# Nanobody variants against a SnoaL-like protein from Bacillales

The target, a SnoaL-like domain-containing protein from Bacillales: MVSKEIRDIIENYLEAYNSFETERMVELLDSDIKFRNISNGETTTETRGIQAFRELAEQSSTMFSSRRQTITDYSVINDKVEVGIDYEGILAVDFPNGLKSGDKLQLKGKTTFKINEGKISLIEDYS

The starting nanobody (VHH): EVQLVESGGGLVQPGRSLTLSCAASGFTVSGHWSGWYRQAPGKQRELVALINGDTINYADSVKGRFTISRDNAKNSIYLQMNSLRPEDTALYYCAKVNITIGLQVTYRPDYWGQGTQVTVSS

Co-folded model of the target and the binder:
């Protein structure tokens, strides 16, 4: 069972993401925040600390004209909260290999959070 | 070793249908992004459709005409192409695609098949 305090923190983080408010996302993070991107069971990107996180978040925000992560479920795995995510986005830039500005993406993923003393200390995006 | 083998291409008349198949090995289609791309002569390779589980995305140019699907037991994906037009003529590739969403957004087709030719002409 995920506490209301923890759910509120995660929901505020995602609301800030959806509203393109990078500094509001950063305000919810522990100063030693770890971020990992995990693809096919392997860590492909890892950042530590607020500055590296902010830079990655700002880069990501420029790629979309609209974006929305919607929570589909919560579960607890050991000391972490796993959140199912429905992602919708409209690209603001062209990607290599045929995705173009204005294209819509609808994707499913999971994000794992660890919260220490009211701050997010770990974010792992799974795809 | 990841391998993708396309089949089912051919010469068809405008308005007809064709089904492409892609047999995958070295990964499971049920747990990974994969999809179809095409490259017409003199043009860049472009996305046609993506699938992972029940999540599907189509390029606007093929919406309503093409359907991507999967068969987990055969570890295969398919492209049903209806109402074919001459502009659909292209070499069609199956690909395993690395997509991540969240803080970092990445999109990279990692592995490609050799392609299967679709020619739409009267």
């Amino acid at each position: 069972m995920v506490s209301k305090e923890i759910r509120d923190i995660i929901e505020n983080y995602l609301e800030a993401y959806n509203s393109f408010e990078t500094e509001r996302m950063v305000e919810l993070l522990d100063s030693d925040i770890k971020f990992r991107n995990i693809s096919n069971g392997e860590t492909t990107t890892e950042t530590r600390g607020i500055q590296a996180f902010r830079e990655l978040a700002e880069q990501s925000s420029t790629m979309f004209s609209s974006r929305r992560q919607t929570i589909t479920d919560y579960s607890v795995i050991n000391d972490k909260v796993e959140v199912g995510i429905d992602y919708e986005g409209i690209l603001a830039v062209d990607f290599p290999n045929g995705l173009k500005s204005g294209d819509k993406l609808q994707l499913k993923g999971k994000t794992t959070f660890k919260i220490n003393e009211g701050k997010i200390s770990l974010i792992e995006d799974y795809s | 070793e990841v391998q993708l083998v396309e089949s089912g291409g051919g010469l068809v008349q405008p308005g007809r249908s064709l089904t492409l198949s892609c047999a995958a090995s070295g990964f499971t289609v049920s747990g990974h992004w994969s999809g179809w791309y095409r490259q017409a002569p003199g043009k860049q390779r472009e996305l046609v459709a993506l699938i992972n589980g029940d999540t599907i995305n189509y390029a606007d140019s093929v919406k309503g005409r093409f359907t991507i699907s999967r068969d987990n037991a055969k570890n295969s994906i398919y492209l049903q192409m209806n109402s074919l037009r001459p502009e659909d003529t292209a070499l069609y590739y199956c690909a395993k695609v690395n997509i991540t969403i969240g803080l970092q957004v990445t999109y990279r087709p990692d592995y490609w098949g050799q392609g299967t030719q679709v020619t739409v002409s009267s």

Residues are numbered sequentially along each chain, not by an antibody scheme. All structures and effects on binding are computed, and none comes from experiment.

The site combines helix, strand and loop residues of the target, and the binder engages it mainly through CDR3. Binder L103 sits in a hydrophobic pocket of target F35, F53, L56 and A57, while binder I101 lies against target Y87 and L107. Binder T100 and Q104 meet a more polar strand surface around target N37, T45 and S127. The target loop from F95 to L99 rests against binder Y107 and the framework. Each mutant is built on the template, meaning the best design so far, and compared with it.

## The CDR3 backbone and its flanks

The first mutant is K96L/I99T/G102T. In the template, binder K96 grazes target N40, binder I99 grazes target L107 and S127, and the backbone of binder G102 hydrogen bonds to target Y17. The combination is expected to reduce affinity greatly, and the template stays.

No reliable pose emerges, so there are no new contacts to read. Glycine may be needed for a tight fit or a backbone conformation that branched threonine resists, but the other swaps could also be responsible.

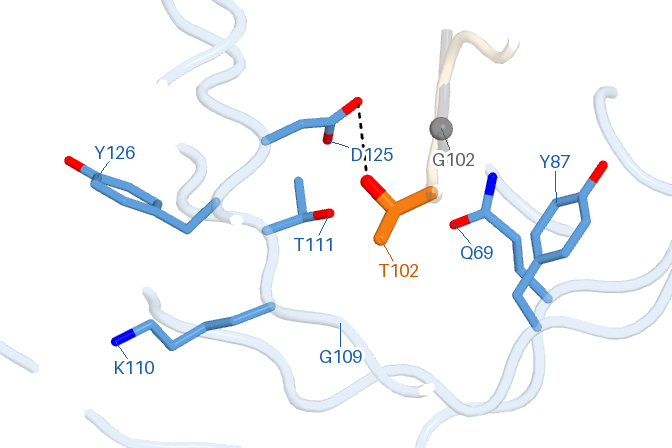
G102T near target Q69, Y87 and D125, with the old residue in gray, the new one in orange and target residues in blue. Only one of the repeated predictions is pictured each time, with dashes for its possible hydrogen bonds; the text follows the consensus of the predictions, so the two can differ.

T100S/Y107I changes a binder threonine lying against target N37 and S127 and a tyrosine resting on target F95 and L99. Affinity is expected to be enhanced, and both swaps enter the template.

Binder S100 hydrogen bonds to target N37 and S127, perhaps because losing the methyl group lets the hydroxyl turn toward them. Binder I107 contacts target N97, L99 and L105 and makes a backbone hydrogen bond to N97. Binder I99 also settles against target L107, though binder Q104 loses its bond to N37. Either swap could carry the gain.

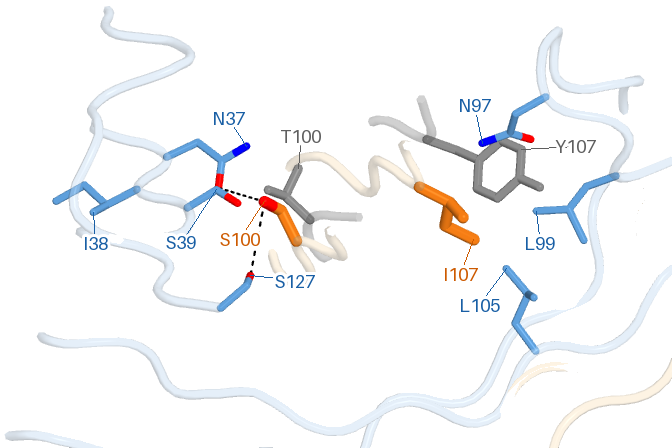
T100S and Y107I with target N37, S127, N97, L99 and L105.

## The hydrophobic pocket and the edge at target S39

In N98M/L103E, the outgoing asparagine hydrogen bonds to target S39, and the outgoing leucine lies among target Y17, F35, F53, L56 and A57. This pair is expected to reduce affinity and is not kept.

Binder M98 touches S39 without the hydrogen bond. Binder E103 bonds to target Y13 but gives up contact with Y17, L56 and A57, and its carboxylate comes close to target D125. Burying a charge beside a like charge is a plausible cost, on top of any from position 98.

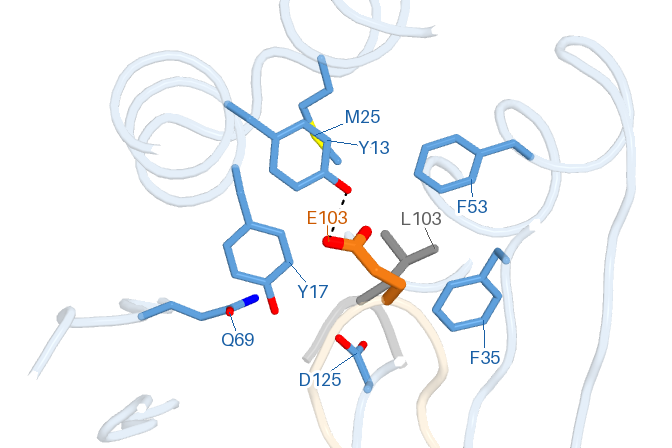
L103E among target Y13, Y17, F35, F53 and D125.

N98L/P109Q replaces the same binder asparagine along with a proline that has no steady target contact. The prediction is reduced affinity, so the template holds.

Binder L98 rests against target S39, and binder Q109 gains a hydrogen bond to the backbone of target N97. That gain may not repay the loss of the S39 bond and of the one between the binder I99 backbone and target S127. Removing proline could also loosen CDR3.

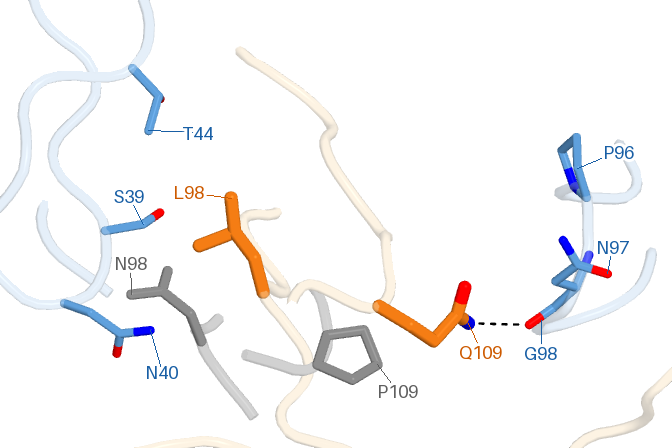
N98L and P109Q with target S39, N40, P96 and N97.

N98R/I99R puts arginines in place of the asparagine bonded to target S39 and an isoleucine that contacts target L107 and bonds to S127 through its backbone. Together they are expected to reduce affinity, and neither is retained.

The new contacts look reasonable: binder R98 forms a salt bridge with target E42, and binder R99 keeps the L107 contact while bonding to the backbone of target K108. However, binder W33 and N57 lose their packing against target L107 and Q106, respectively. Ordering and desolvating two long charged side chains may cost more than their bonds return.

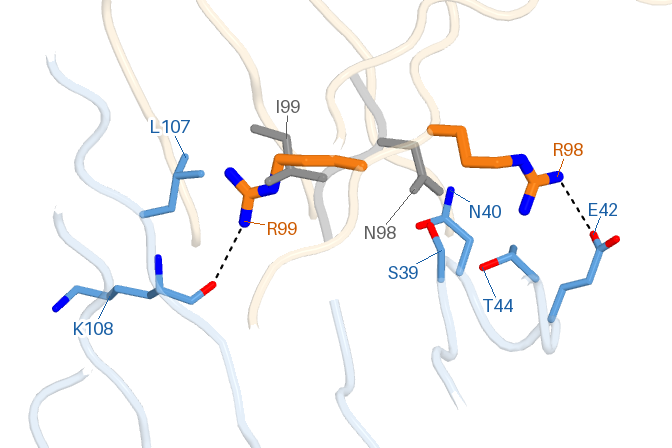
N98R and I99R with target S39, E42, T44, L107 and K108.

L103I/R108Q alters the binder's pocket leucine and an arginine with no persistent target contact. Predicted affinity is essentially unchanged, and the template remains.

Binder I103 touches the same pocket residues as leucine and keeps the backbone bonds to target S60 and D125, while binder Q108 finds no steady partner. The pocket appears to accept either aliphatic shape at this size.

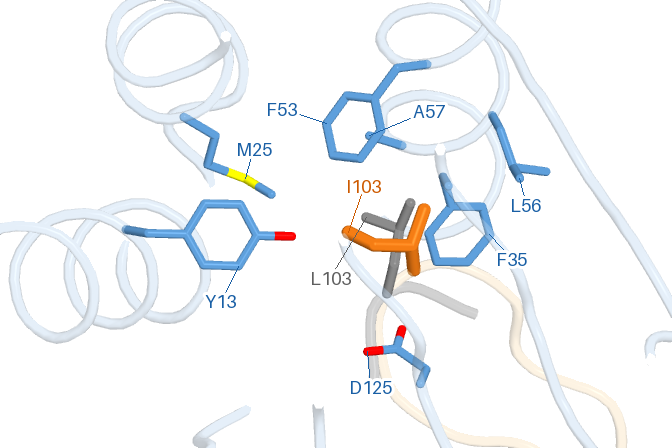
L103I among target F35, F53, L56 and A57.

I99A/S100L/L103Y changes the binder isoleucine on target L107, the serine bonded to target N37 and S127, and the pocket leucine. A large reduction in affinity is expected, and the mutant is set aside.

The complex cannot be modelled with confidence. Tyrosine may be too large for the pocket, leucine cannot make the serine's side-chain bonds, and alanine offers little packing surface, but these possibilities cannot be separated.

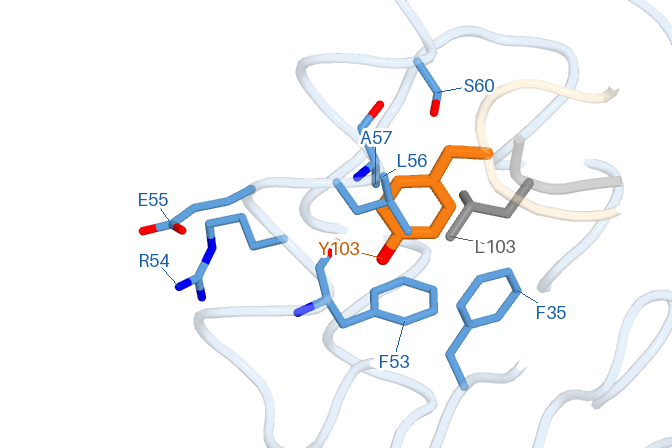
L103Y, laid onto the template's pose, with target F35, F53, L56, A57 and S60.

N98I/S100V puts branched aliphatic residues where the binder hydrogen bonds to target S39, N37 and S127. It is expected to reduce affinity and is not carried forward.

Binder I98 has no steady contact, and V100 simply leans on target N37. Lost hydrogen bonds on a polar surface are the likely explanation. Every mutant replacing N98 so far fares worse, although each includes a second swap.

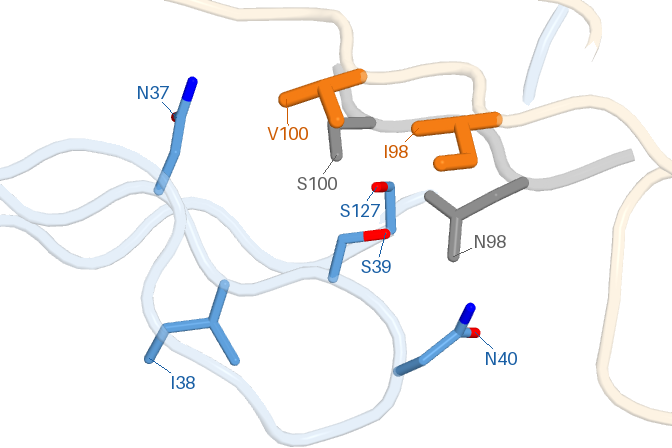
N98I and S100V with target N37, S39, N40 and S127.

## The strand surfaces and the target's F95 to L99 loop

N52K/Q104Y/I107Y involves a CDR2 asparagine without steady contact, a glutamine bonded to target T45, and the isoleucine against target N97, L99 and L105. This mutant is expected to enhance affinity and becomes the template.

Binder Y104 spreads across target F35, N37, T45 and L56. The restored Y107 contacts target F95 and L99 and bonds to the backbone of N97, while binder K52 only brushes target N40 and S127. Broader aromatic packing is a plausible reason, though no swap is isolated. Binder N98 loses its bond to target S39 here, so that bond seems dispensable in this setting.

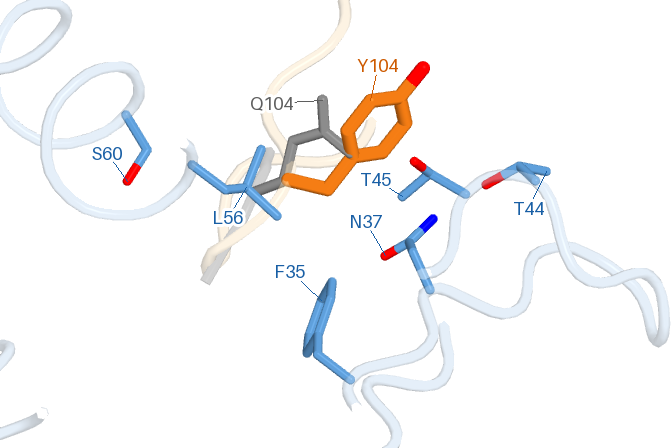
Q104Y with target F35, N37, T45 and L56.

T55F/P109D changes a CDR2 threonine that skims target Q106, L107 and K108, and the proline, which now rests on target N97. Affinity is expected to fall sharply, leaving the template in place.

Binder F55 contacts target K108, but D109 has no steady partner, and binder Y107 loses its bond to the N97 backbone. The proline may help seat CDR3 against this loop, and phenylalanine may be too bulky beside the strand.

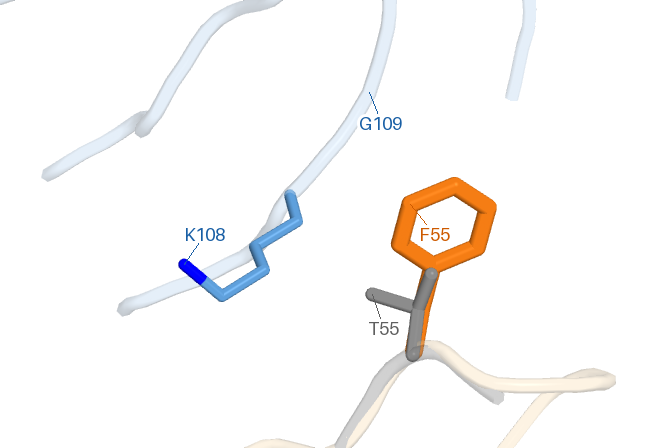
T55F near target K108 and G109, with the template laid onto the mutant's pose.

I99V/T106S trims a carbon from each of two binder residues, the isoleucine on target L107 and a threonine with no steady contact. The swaps are expected to reduce affinity and are dropped.

Binder V99 makes a backbone bond to target S39 but no longer packs against L107, and S106 remains without a partner. The shorter reach at 99 is the likelier cause, despite some new contacts elsewhere.

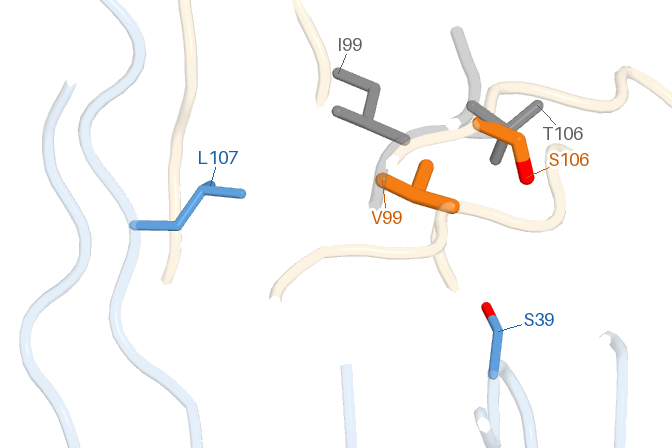
I99V and T106S with target S39 and L107.

T55F/Y107L pairs the swap of the lightly engaged CDR2 threonine with one of the tyrosine that contacts target F95 and L99 and bonds to the N97 backbone. The expected result is greatly reduced affinity, and the template is unchanged.

Binder F55 again meets target K108. Binder L107 keeps the F95 and L99 contacts but lacks the hydrogen bond, and framework W112 parts from target N97. Both mutants containing F55 do very poorly, which casts suspicion on it, but both also lose contacts with N97.

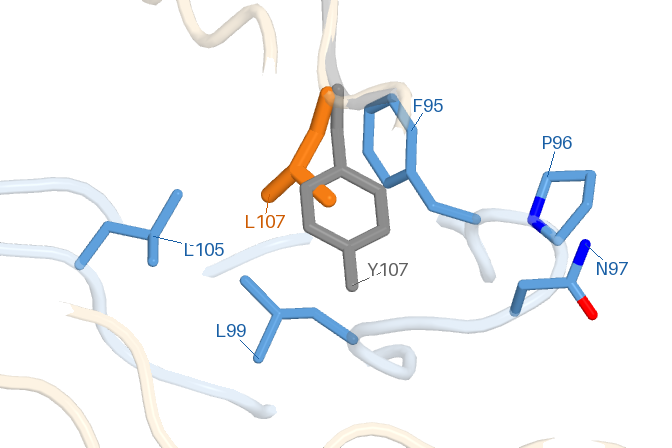
Y107L with target F95, P96, N97, L99 and L105.

Y104S/Y107L replaces two binder tyrosines, one on target F35, N37, T45 and L56 and the other on the target loop. It is expected to reduce affinity, so both tyrosines stay.

Binder S104 bonds to T45 and still touches F35 and N37, but falls short of L56. Binder L107 again lacks the bond to target N97, from which binder P109 and W112 also withdraw. The smaller side chains probably cover both patches less well.

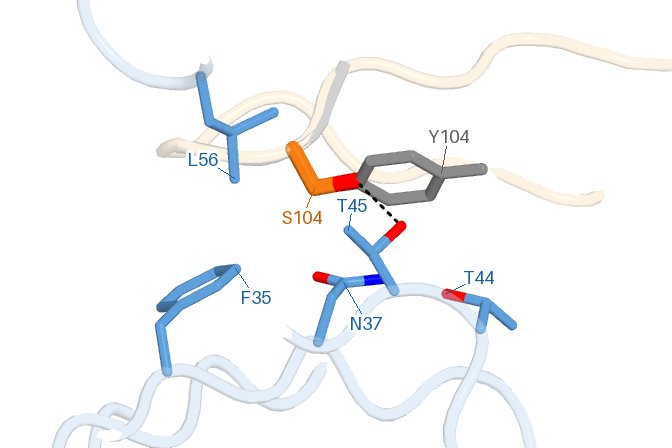
Y104S with target F35, N37, T45 and L56.

In I101T/Y104L, the same tyrosine at 104 is swapped together with a binder isoleucine surrounded by target F64, Y87, L105 and L107. The pair is expected to reduce affinity substantially and is not adopted.

Binder T101 loses the L105 contact and the backbone bond that isoleucine makes to target Y17, and binder L104 reaches only target F35 and N37. A hydroxyl in the hydrophobic surroundings of position 101 is probably costly, though its share is uncertain.

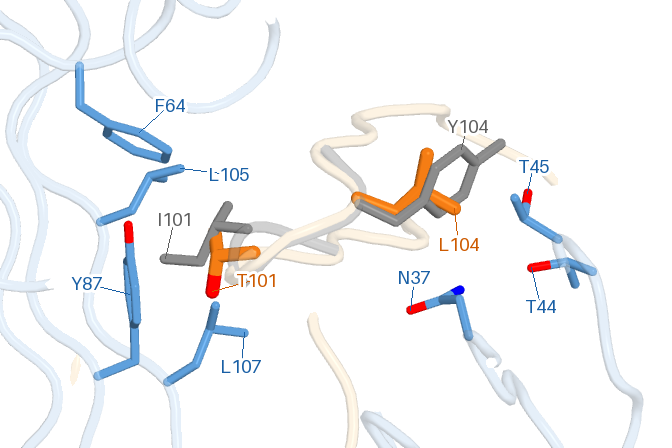
I101T and Y104L with target N37, T45, F64, Y87, L105 and L107.

Y104A/Y107F removes the binder ring covering target F35, N37, T45 and L56, and the hydroxyl bonded to the target N97 backbone. Affinity is expected to stay about the same, and the template is kept.

Binder A104 still touches F35, N37 and T45. Binder F107 contacts target F95, N97, G98 and L99 and bonds to N97 through its own backbone. Either a large residue at 104 is unnecessary or phenylalanine compensates for its loss. The contrast with Y104S/Y107L suggests that the ring at 107 matters more than its hydroxyl.

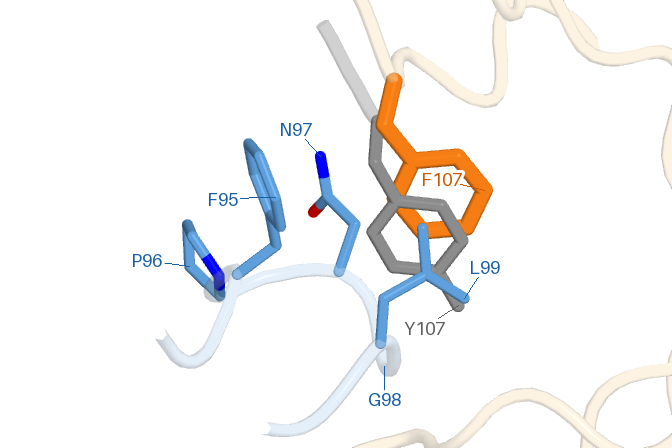
Y107F with target F95, P96, N97, G98 and L99.

## CDR1 and the CDR3 contacts around target N37 and N97

W33Y/S100T changes a CDR1 tryptophan lying on target L107 and the serine that, in this template, bonds to target N37. It is expected to enhance affinity, and both swaps are carried forward.

Binder Y33 keeps the L107 contact, while the restored T100 only grazes target N37 and S127. These local contacts do not explain the gain. A subtle reseating might, since binder T55, I99 and Y107 gain packing against target L107, L105 and N97, respectively. Serine and threonine at 100 each appear in an improved mutant, so neither is clearly preferable.

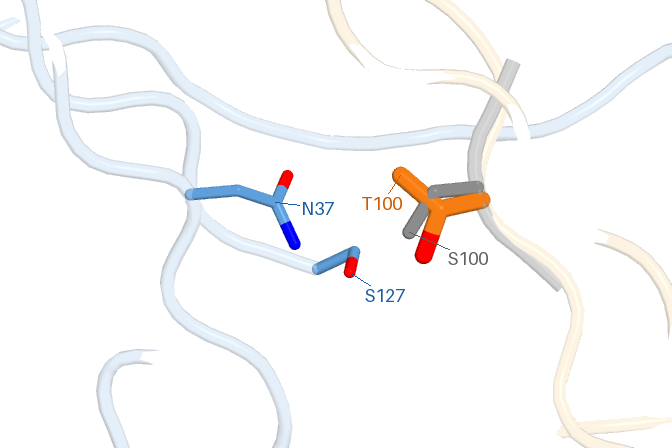
S100T with target N37 and S127.

Y104S/Y107L is then applied to this template, where binder Y104 covers target F35, N37, T45 and L56, and binder Y107 contacts target F95, N97 and L99 and bonds to the N97 backbone. Here it is expected to reduce affinity greatly, and it is not kept.

Binder S104 makes only glancing contact with target N37 and S60. Binder L107 retains F95 and L99 and makes a backbone bond to N97, but framework L47 loses its backbone bond to target G98. The packing recently gained by binder T55 and I99 also disappears, which may explain why the same pair costs more here.

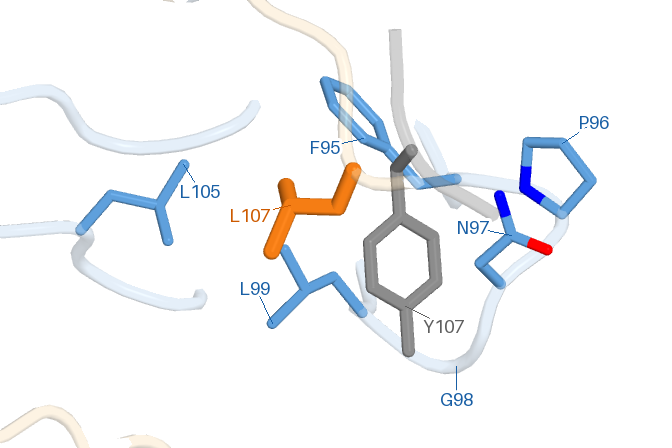
Y107L with target F95, N97, G98, L99 and L105.

T100I/Y104S/Y107L combines those tyrosine swaps with replacement of the binder threonine that lightly touches target N37 and S127. A large loss of affinity is predicted, and the template stands.

The binder shifts its pose. Its I100 contacts target N37, D125 and S127, but S104 scarcely engages, position 107 loses target F95, and I101 loses target F64. Added hydrophobic bulk against polar residues does not appear to make up for the missing rings.

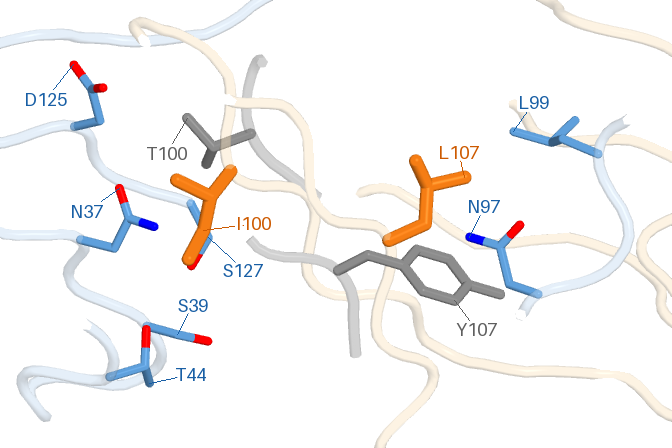
T100I and Y107L with target N37, N97, L99, D125 and S127, with the template laid onto the mutant's pose.

## The whole interface

The best design overall carries W33Y/N52K/Q104Y relative to the start, with positions 100 and 107 back at their original residues: EVQLVESGGGLVQPGRSLTLSCAASGFTVSGHYSGWYRQAPGKQRELVALIKGDTINYADSVKGRFTISRDNAKNSIYLQMNSLRPEDTALYYCAKVNITIGLYVTYRPDYWGQGTQVTVSS

It is expected to have much higher affinity than the starting nanobody, and its interface is modelled with confidence.

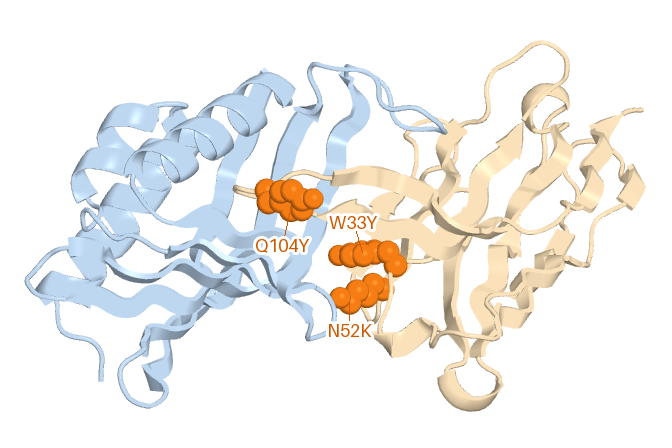
The final complex, with the target in pale blue, the binder in pale orange and the side chains that differ from the start as orange spheres.

The predictions favor a hydrophobic CDR3 core: I99 and I101 against target L105 and L107, with I101 also reaching F64 and Y87, and leucine or isoleucine at 103 in the pocket of target F35, F53, L56 and A57. Binder G102 bonds to target Y17 through its backbone, and V105, never varied, lies against target S60, M63 and F64. They also favor an aromatic residue at binder 107 on the target's F95 to L99 loop, supported by binder P109, L47 and W112. Tyrosine suits binder 104, although alanine is tolerated alongside F107. Position 100 does best with a small hydroxyl side chain, and binder Y33 and T55 complete the cover of target L107.

The predictions disfavor charge or a large ring at binder 103, smaller or polar residues at 99 and 101, threonine at 102, aliphatic residues at 100, phenylalanine at 55, leucine at 107 (with or without serine at 104), and replacement of N98 or P109. Each of these preferences is inferred from mutants with several swaps, and its size can depend on the template.